# A minibinder against a DUF3237 domain-containing protein

The target is a DUF3237 domain-containing protein from Eubacteriales.

Target sequence: MRRRARRRYTETVQNQSGGDSAVFPQQQTKEALSVQEVLTIWVDLADTYEVQGASGMARLLPFTGRAEGPDFTGVILPGGVDTQRRAPGGCLHLSARYMLEGTDSSGAACRIFVENNAVTDADGKFRKTQPAILTDSPVLAWLESARLEGTLTSREKGVVIRIFARPQP

Starting binder sequence: EELSEEELWEEVRKNVPEKLKEFVKEFGEEHGFDPEMSPLEFMFEVFSNDLYDEFIEKYRELRKEYLQ

Computed backbone of the complex, before any changes:
């Protein structure tokens, strides 16, 4: 396995450290331009269903759970499922689709649809994910166009997904 | 100790014990991370560069050694 070559910090979330445009309102902050924690999702895995065919393997992992973030608290509605597939000789892919229902930071009831995709890393594990979000919450609507990245860690009853937003370039 | 992966990452994200701060800093420098990055950015870089297992295994070992 190739060890990732070291990368110096030249890639920039700093596009706005050059707030050199005069009289800039103080709305442009380094904190607003840095990585933000958006959602933590505690996934409780249930039974796993798997089939091996001649053209590959498929696996369904139904789940339940809950989610929290700075602007949301709620639960995973029934029907959440992780669908995994592997072609012969290929990497394992996952696509989890689920609906969150809860309350945003304005106090309004809302839903958040999540489709989270990943491929196993060089060690054969799912560690990083590519989430996409749709929501009817005005407070959370910015997530639909945000640069979202997800992480996955193990827990006793399943996994924890943390979704982060990077600043736009 | 017996902290889960989830609990270890919460510690790294929120409050690295003083005795482990040098390891975290040195790990980042070894891999070319920005020395001024936030804990959240550090977490992303570790995951993005496929360094998760290497980091967490060593961090857990040192944590056990230093915080016994």
């Amino acid at each position: 396995m190739r060890r990732r070559a070291r990368r110096r910090y030249t890639e920039t979330v700093q596009n706005q450290s050059g707030g050199d445009s005069a009289v800039f309102p103080q709305q442009q902050t380094k904190e607003a331009l840095s990585v933000q924690e958006v959602l933590t999702i505690w996934v409780d895995l249930a039974d796993t269903y798997e089939v091996q065919g001649a053209s590959g393997m498929a696996r369904l992992l139904p789940f339940t759970g809950r989610a929290e973030g700075p602007d949301f608290t709620g639960v995973i509605l029934p029907g959440g499922v992780d669908t995994q597939r592997r072609a012969p000789g290929g990497c394992l892919h996952l696509s989890a689709r689920y609906m969150l229902e809860g309350t945003d930071s304005s106090g309004a009831a809302c839903r958040i649809f999540v489709e989270n995709n990943a491929v196993t890393d060089a060690d054969g594990k799912f560690r990083k994910t590519q989430p996409a979000i749709l929501t009817d919450s005005p407070v959370l609507a910015w997530l639909e166009s945000a640069r979202l990245e997800g992480t996955l860690t193990s827990r006793e009853k399943g996994v924890v997904i943390r979704i982060f937003a990077r600043p736009q370039p | 100790e017996e902290l889960s992966e989830e609990e270890l990452w919460e510690e790294v994200r929120k409050n690295v014990p003083e005795k482990l701060k040098e390891f975290v800093k040195e790990f980042g420098e070894e891999h070319g991370f920005d020395p001024e990055m936030s804990p959240l950015e550090f977490m992303f870089e570790v995951f993005s560069n496929d360094l998760y297992d290497e980091f967490i295994e060593k961090y857990r070992e040192l944590r056990k050694e230093y915080l016994q």

All structures and effects on binding described here are computed estimates, and none has been tested by experiment.

## Helix 4 and the end of helix 3

With D53L, the modeled complex seems more loosely bound than the starting design. D53, in the binder's helix 4, forms salt bridges with target K125 and R127, although it also lies near the like charge of target D123. Leucine removes the repulsion but cannot pair with either basic residue, and the mutant has no reliable placement on the target. The salt bridges may be worth more than the repulsion costs.

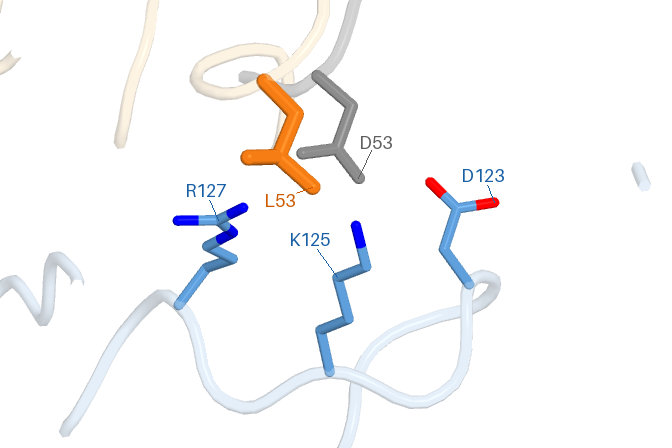
D53L overlaid on the parent pose near target D123, K125 and R127, with the old side chain gray, the new one orange and target residues blue. These views use one predicted model apiece and draw its polar contacts as dashes; the discussion ignores those that don't recur across predictions.

Modeling suggests that, upon the Y52F swap, the binder loses affinity for the target. Y52, also in helix 4, packs against target R127. Phenylalanine keeps the ring and drops only the hydroxyl, yet the mutant's position on the target becomes uncertain. The hydroxyl has no identified hydrogen bond to the target, so the contacts do not explain the loss.

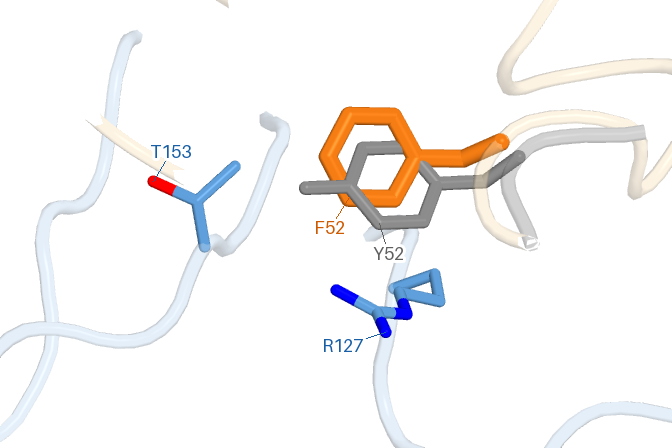
Y52F overlaid on the parent pose, with target R127 and T153.

N49K is predicted to impair binding. N49, in the binder's helix 3, makes no lasting contact with the target, and the lysine mutant cannot be placed with confidence. An added positive charge may be unwelcome beside a surface rich in lysine and arginine, but no particular contact shows this.

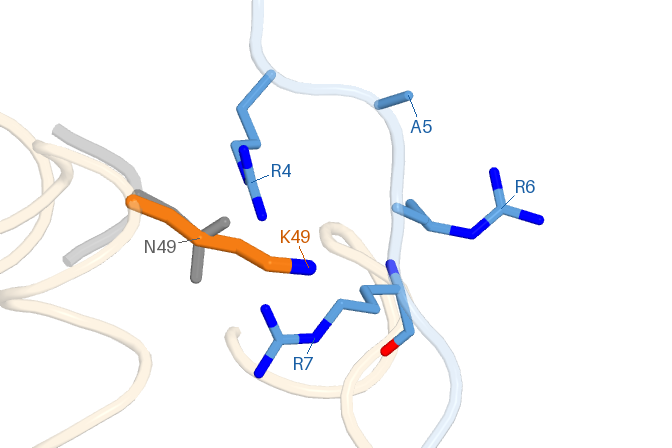
N49K overlaid on the parent pose, with target R4, A5, R6 and R7.

## Helix 1 and the middle of helix 3

With E5D/R13L/E29D, the predicted complex appears less tightly held. In the binder's helix 1, E5 forms a salt bridge with target R127 and hydrogen bonds to the backbone of target S154, while R13 pairs with target E37 and sits near the like charge of target R162. E29, in helix 2, has no regular target partner. Aspartate shortens the reach of position 5, and leucine gives up the charge pairing at 13. Either could explain why the mutant finds no settled pose.

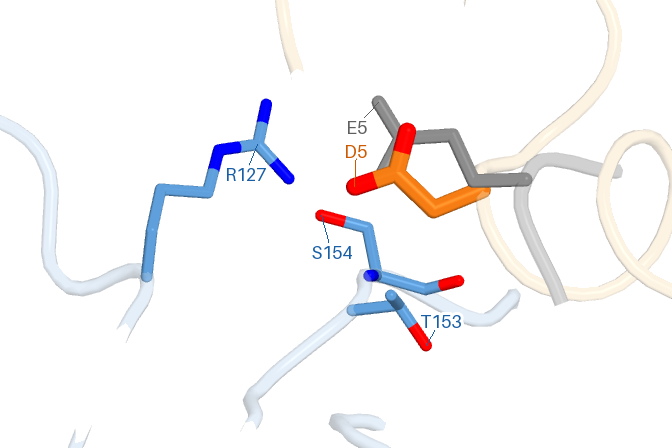
E5D overlaid on the parent pose, with target R127, T153 and S154.

The models suggest that E5D/D34N/D53N costs the binder affinity. This mutant again shortens E5, and it neutralizes both D53 and the binder loop residue D34, which has no persistent target contact. Asparagine is about the size of aspartate but cannot form salt bridges with target K125 and R127. No dependable pose emerges. Since binder E5 and D53 both engage target R127, weakening them together is a plausible cause, though the swaps cannot be separated.

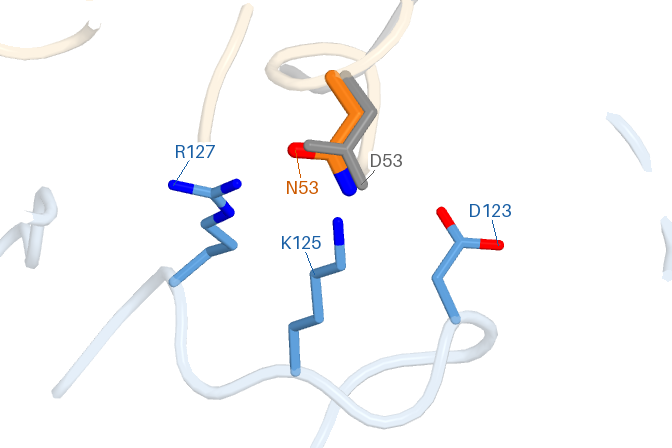
D53N overlaid on the parent pose, with target D123, K125 and R127.

E5Y/E10N/D50S is expected to weaken binding. Each swap removes a binder carboxylate from a salt bridge: E5 with target R127, E10 in helix 1 with target R162, and D50, in the loop after helix 3, with target K128. Serine would also relieve the repulsion between position 50 and target D121, but the mutant's binding mode is unresolved. The combined loss of charge pairing is a likely reason.

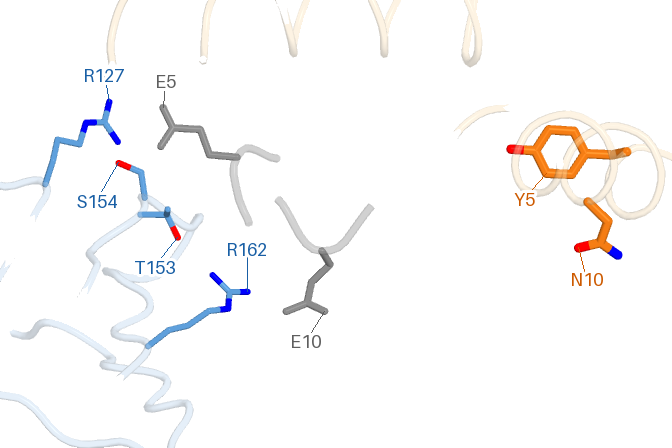
E5Y and E10N overlaid on the parent pose, with target R127, T153, S154 and R162.

With E5Y/G32Q/F44W, the computed complex again seems looser. F44, in the binder's helix 3, packs against target V35, E149 and F164, whereas the binder's loop residue G32 has no stable target contact. The mutant has no convincing pose. Tryptophan may be too bulky for the site, tyrosine cannot keep the salt bridge of E5, and replacing a glycine can strain a loop. None of these can be singled out.

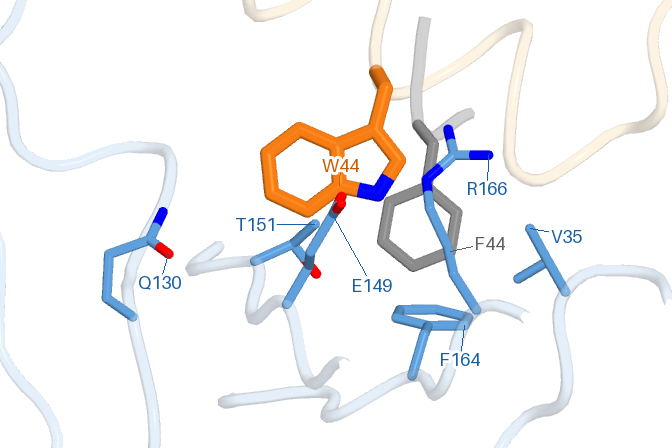
F44W overlaid on the parent pose, with target V35, E149, T151, F164 and R166.

Modeling indicates that the binder loses affinity upon W9T. W9 extends from helix 1 to pack on T153, in one of the target's strands. Threonine is much smaller and, being beta-branched, is less suited to a helix. The mutant cannot be positioned reliably, which suggests that a large side chain is needed to reach the strand.

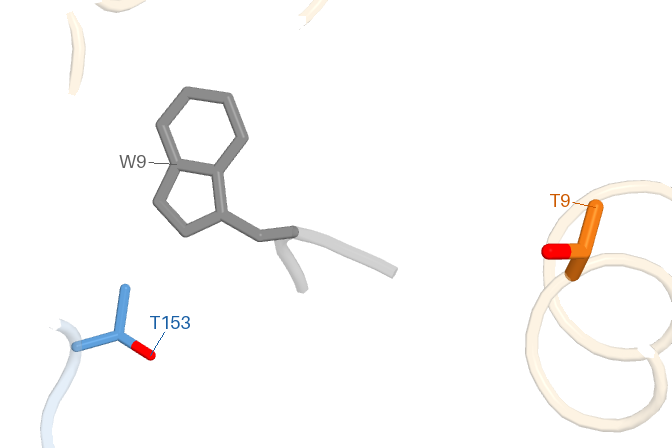
W9T overlaid on the parent pose, with target T153.

F44Q probably impairs binding, according to the models. It puts a flexible, polar amide in place of the binder ring that rests on target V35, E149 and F164, and no well-defined pose remains. Valine and phenylalanine offer a nonpolar surface that glutamine presumably covers poorly. The starting sequence is still the best design so far.

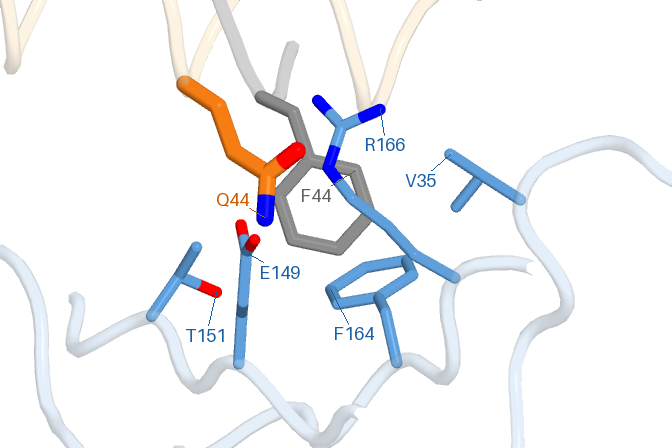
F44Q overlaid on the parent pose, with target V35, E149, T151, F164 and R166.

## Positions outside the contact surface

With K14N/S38T/Y66L, the modeled complex seems more tightly bound, and this mutant becomes the best design so far. The swaps lie in the binder's helix 1, the loop before helix 3 and helix 4, respectively, and none of these positions touches the target consistently before or after. The pose shifts, however. Binder E5 adds a hydrogen bond to target S154, and binder E6 gains a hydrogen bond to target T153 and a salt bridge with target R162. In exchange, E6 loses its hydrogen bond to target W42, and binder E45 loses its salt bridge with target R166.

The benefit appears indirect, perhaps through better seating of helix 1, and cannot be assigned to any one swap. All three are carried forward.

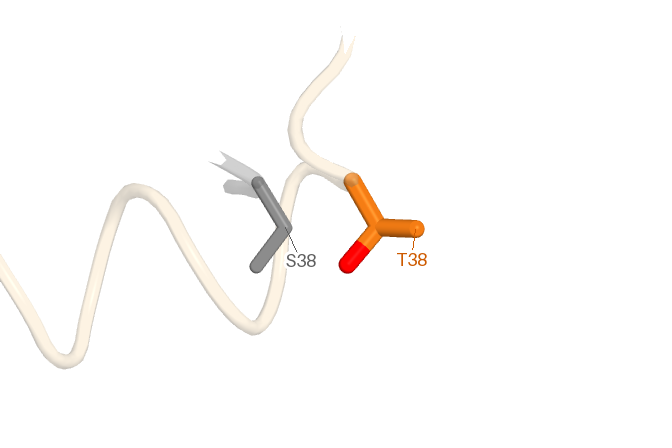
Close-up of S38T, with no target residue near enough to be drawn.

## Aromatic side chains along the target's strands

The models suggest that, upon Y52D, the binder loses affinity relative to the best design so far. The binder's Y52 ring packs on target R127. Aspartate might seem a natural partner for arginine, but it is short and offers no flat face to pack against, and the mutant has no trustworthy pose. This position seems to need packing more than another negative charge.

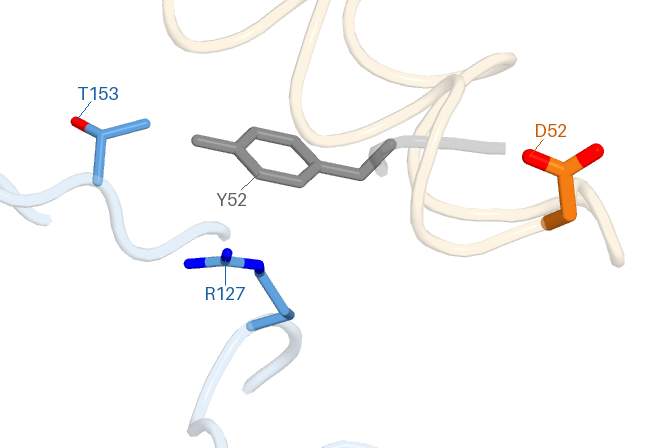
Y52D overlaid on the parent pose, with target R127 and T153.

E41T/F44E/F47E is predicted to impair binding severely. All three swaps are in the binder's helix 3. In the best design so far, E41 only grazes target S34 and V35, but F44 packs on target V35, E149, F164 and R166, and F47 on target T151 and T153. The mutant does not settle into a clear pose. Replacing both rings with glutamate likely strips away much of the nonpolar packing, and may also bring like charges together at target E149. The share of each swap is unknown.

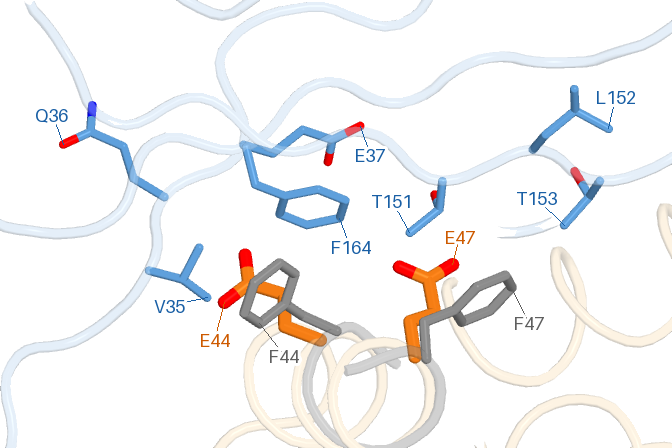
F44E and F47E overlaid on the parent pose, with target residues including V35, E37, T151, T153 and F164.

With Y52F, now made on the K14N/S38T/Y66L background, the predicted complex seems much more tightly bound. The mutant becomes the best design so far. Binder F52 keeps the packing that tyrosine had on target R127 and also packs on target T153. Without the hydroxyl, the ring may fit more easily against the threonine in the shifted pose. The same swap was unfavorable in the starting design, so its value evidently depends on the rest of the binder.

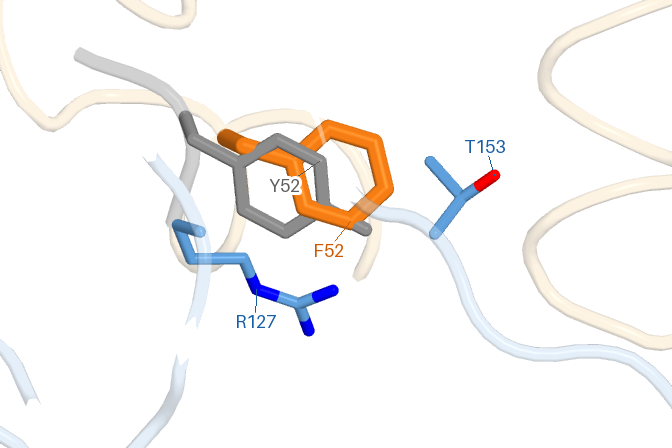
Close-up of Y52F, with target R127 and T153.

Modeling suggests that the binder loses a great deal of affinity upon W9E/M43T/F47L. Going into this mutant, binder W9 packs on target T153 and R162, and binder F47 on target R127, T151 and T153. M43, in helix 3, no longer has a steady partner on the target. The swaps leave the pose undetermined. Glutamate could in principle pair with target R162, and leucine is still nonpolar, but losing both rings around target T153 may outweigh that. Threonine at 43 could also unsettle the helix.

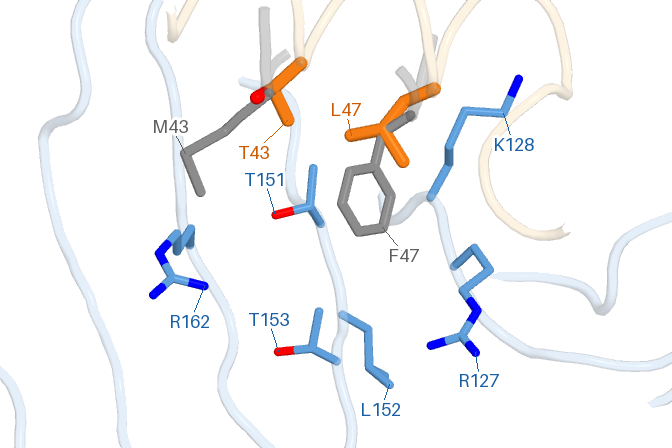
F47L and M43T overlaid on the parent pose, with target residues including R127, T151, T153 and R162.

W9Y is expected to improve binding, and it is kept in the best design so far. Binder Y9 packs on target T153 and R162, as tryptophan did. The pose shifts, and S4, in the loop just before the binder's helix 1, now packs on target R155. Unlike threonine, tyrosine preserves a broad aromatic face, and its smaller ring may let helix 1 sit more comfortably against the strands.

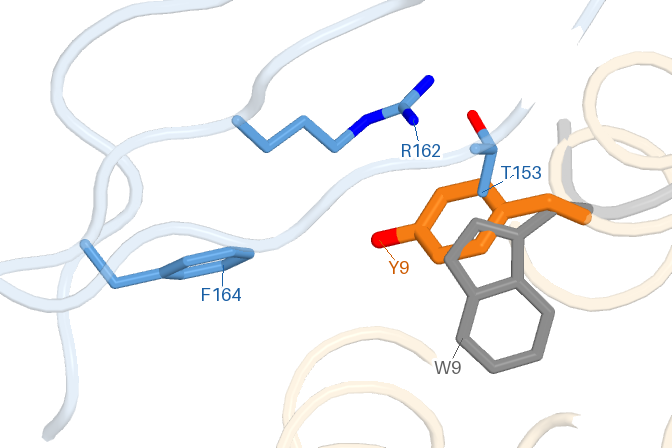
Close-up of W9Y, with target T153, R162 and F164.

## Helix 3 and its flanking loops

With E41D/F47T/S48G, the modeled complex seems more loosely bound. All three swaps are in the binder's helix 3. E41 packed on target L33, whereas D41 hydrogen bonds to the backbone of target V35. T47 still packs on target R127 and T151, and G48 keeps serine's backbone hydrogen bond to target K128. As the pose shifts, binder F44 gains packing on target T151, but binder S4 leaves target R155 and binder D50 approaches the like charge of target D121.

Those last changes may contribute to the loss. Threonine also covers less surface than phenylalanine, and all three new residues are poorer helix formers, so keeping the same partners need not mean an equally good fit.

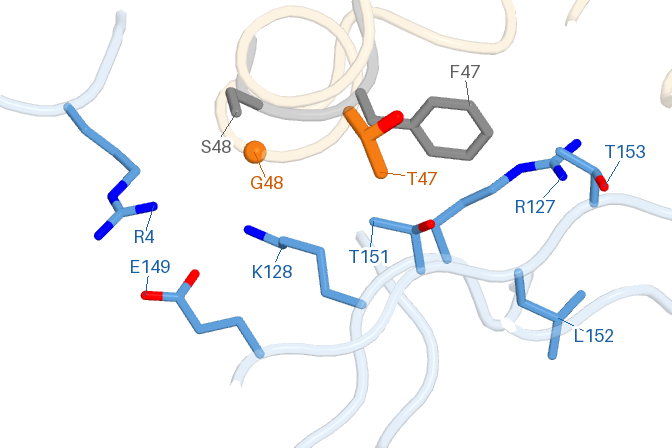
Close-up of F47T and S48G, with target residues including R127, K128, E149, T151 and T153.

The models indicate that, upon Y9N/M37L/D50Y, the binder's affinity drops sharply. Asparagine removes the binder ring that packs on target T153 and R162, and tyrosine at 50 cannot keep the salt bridge with target K128. M37, in the binder loop before helix 3, only brushes target L33. The mutant has no credible placement. The result fits a need for a ring at 9 and an acid at 50, without isolating either.

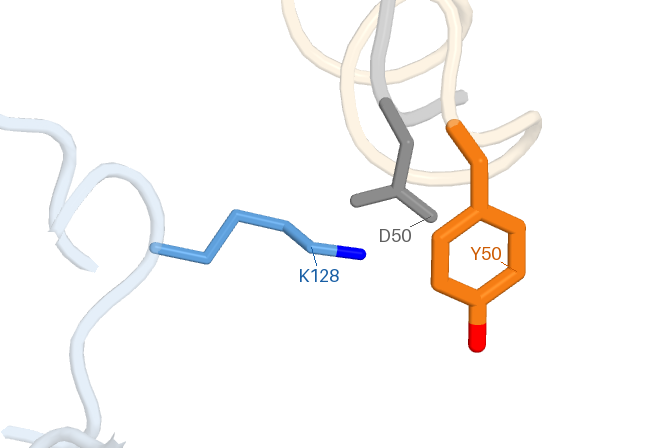
D50Y overlaid on the parent pose, with target K128.

## What the target wants from a binder

The best design overall is the starting binder with W9Y/K14N/S38T/Y52F/Y66L. It is predicted to bind far better than the start, and its interface is modeled with confidence.

Final binder sequence: EELSEEELYEEVRNNVPEKLKEFVKEFGEEHGFDPEMTPLEFMFEVFSNDLFDEFIEKYRELRKELLQ

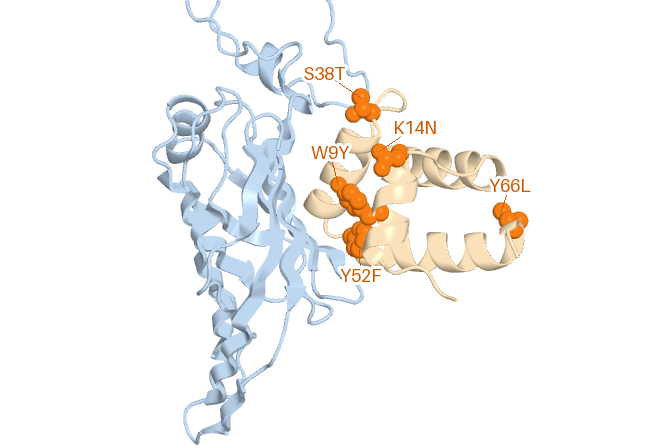
The whole final complex, with the target pale blue, the binder pale orange and the side chains that differ from the start shown as orange spheres.

The predictions favor aromatic side chains laid across the target's strands. Binder F44 covers target V35, E149, F164 and R166, with binder L40 also on F164. Binder F47 rests on target R127 and T151, F52 on target R127 and T153, and Y9 on target T153 and R162. Tyrosine is preferred to tryptophan at 9. Phenylalanine is preferred to tyrosine at 52, but only once K14N/S38T/Y66L is present, so positions outside the interface matter too.

Around these rings, the models favor acidic binder residues facing the target's basic ones: E5 with R127, E6 and E10 with R162, D50 with K128, and D53 with K125 and R127. Binder E5 and E6 also hydrogen bond to the target strand at T153 and S154, and binder R13 pairs with target E37. D53 appears worth keeping despite the nearby target D121 and D123.

The predictions argue against small or strongly polar replacements for the rings, against shortening or neutralizing the paired acids, and against lysine at binder position 49. The evidence is most direct at positions 9, 44, 49, 52 and 53, where single swaps were modeled, and elsewhere rests on contacts and combined swaps.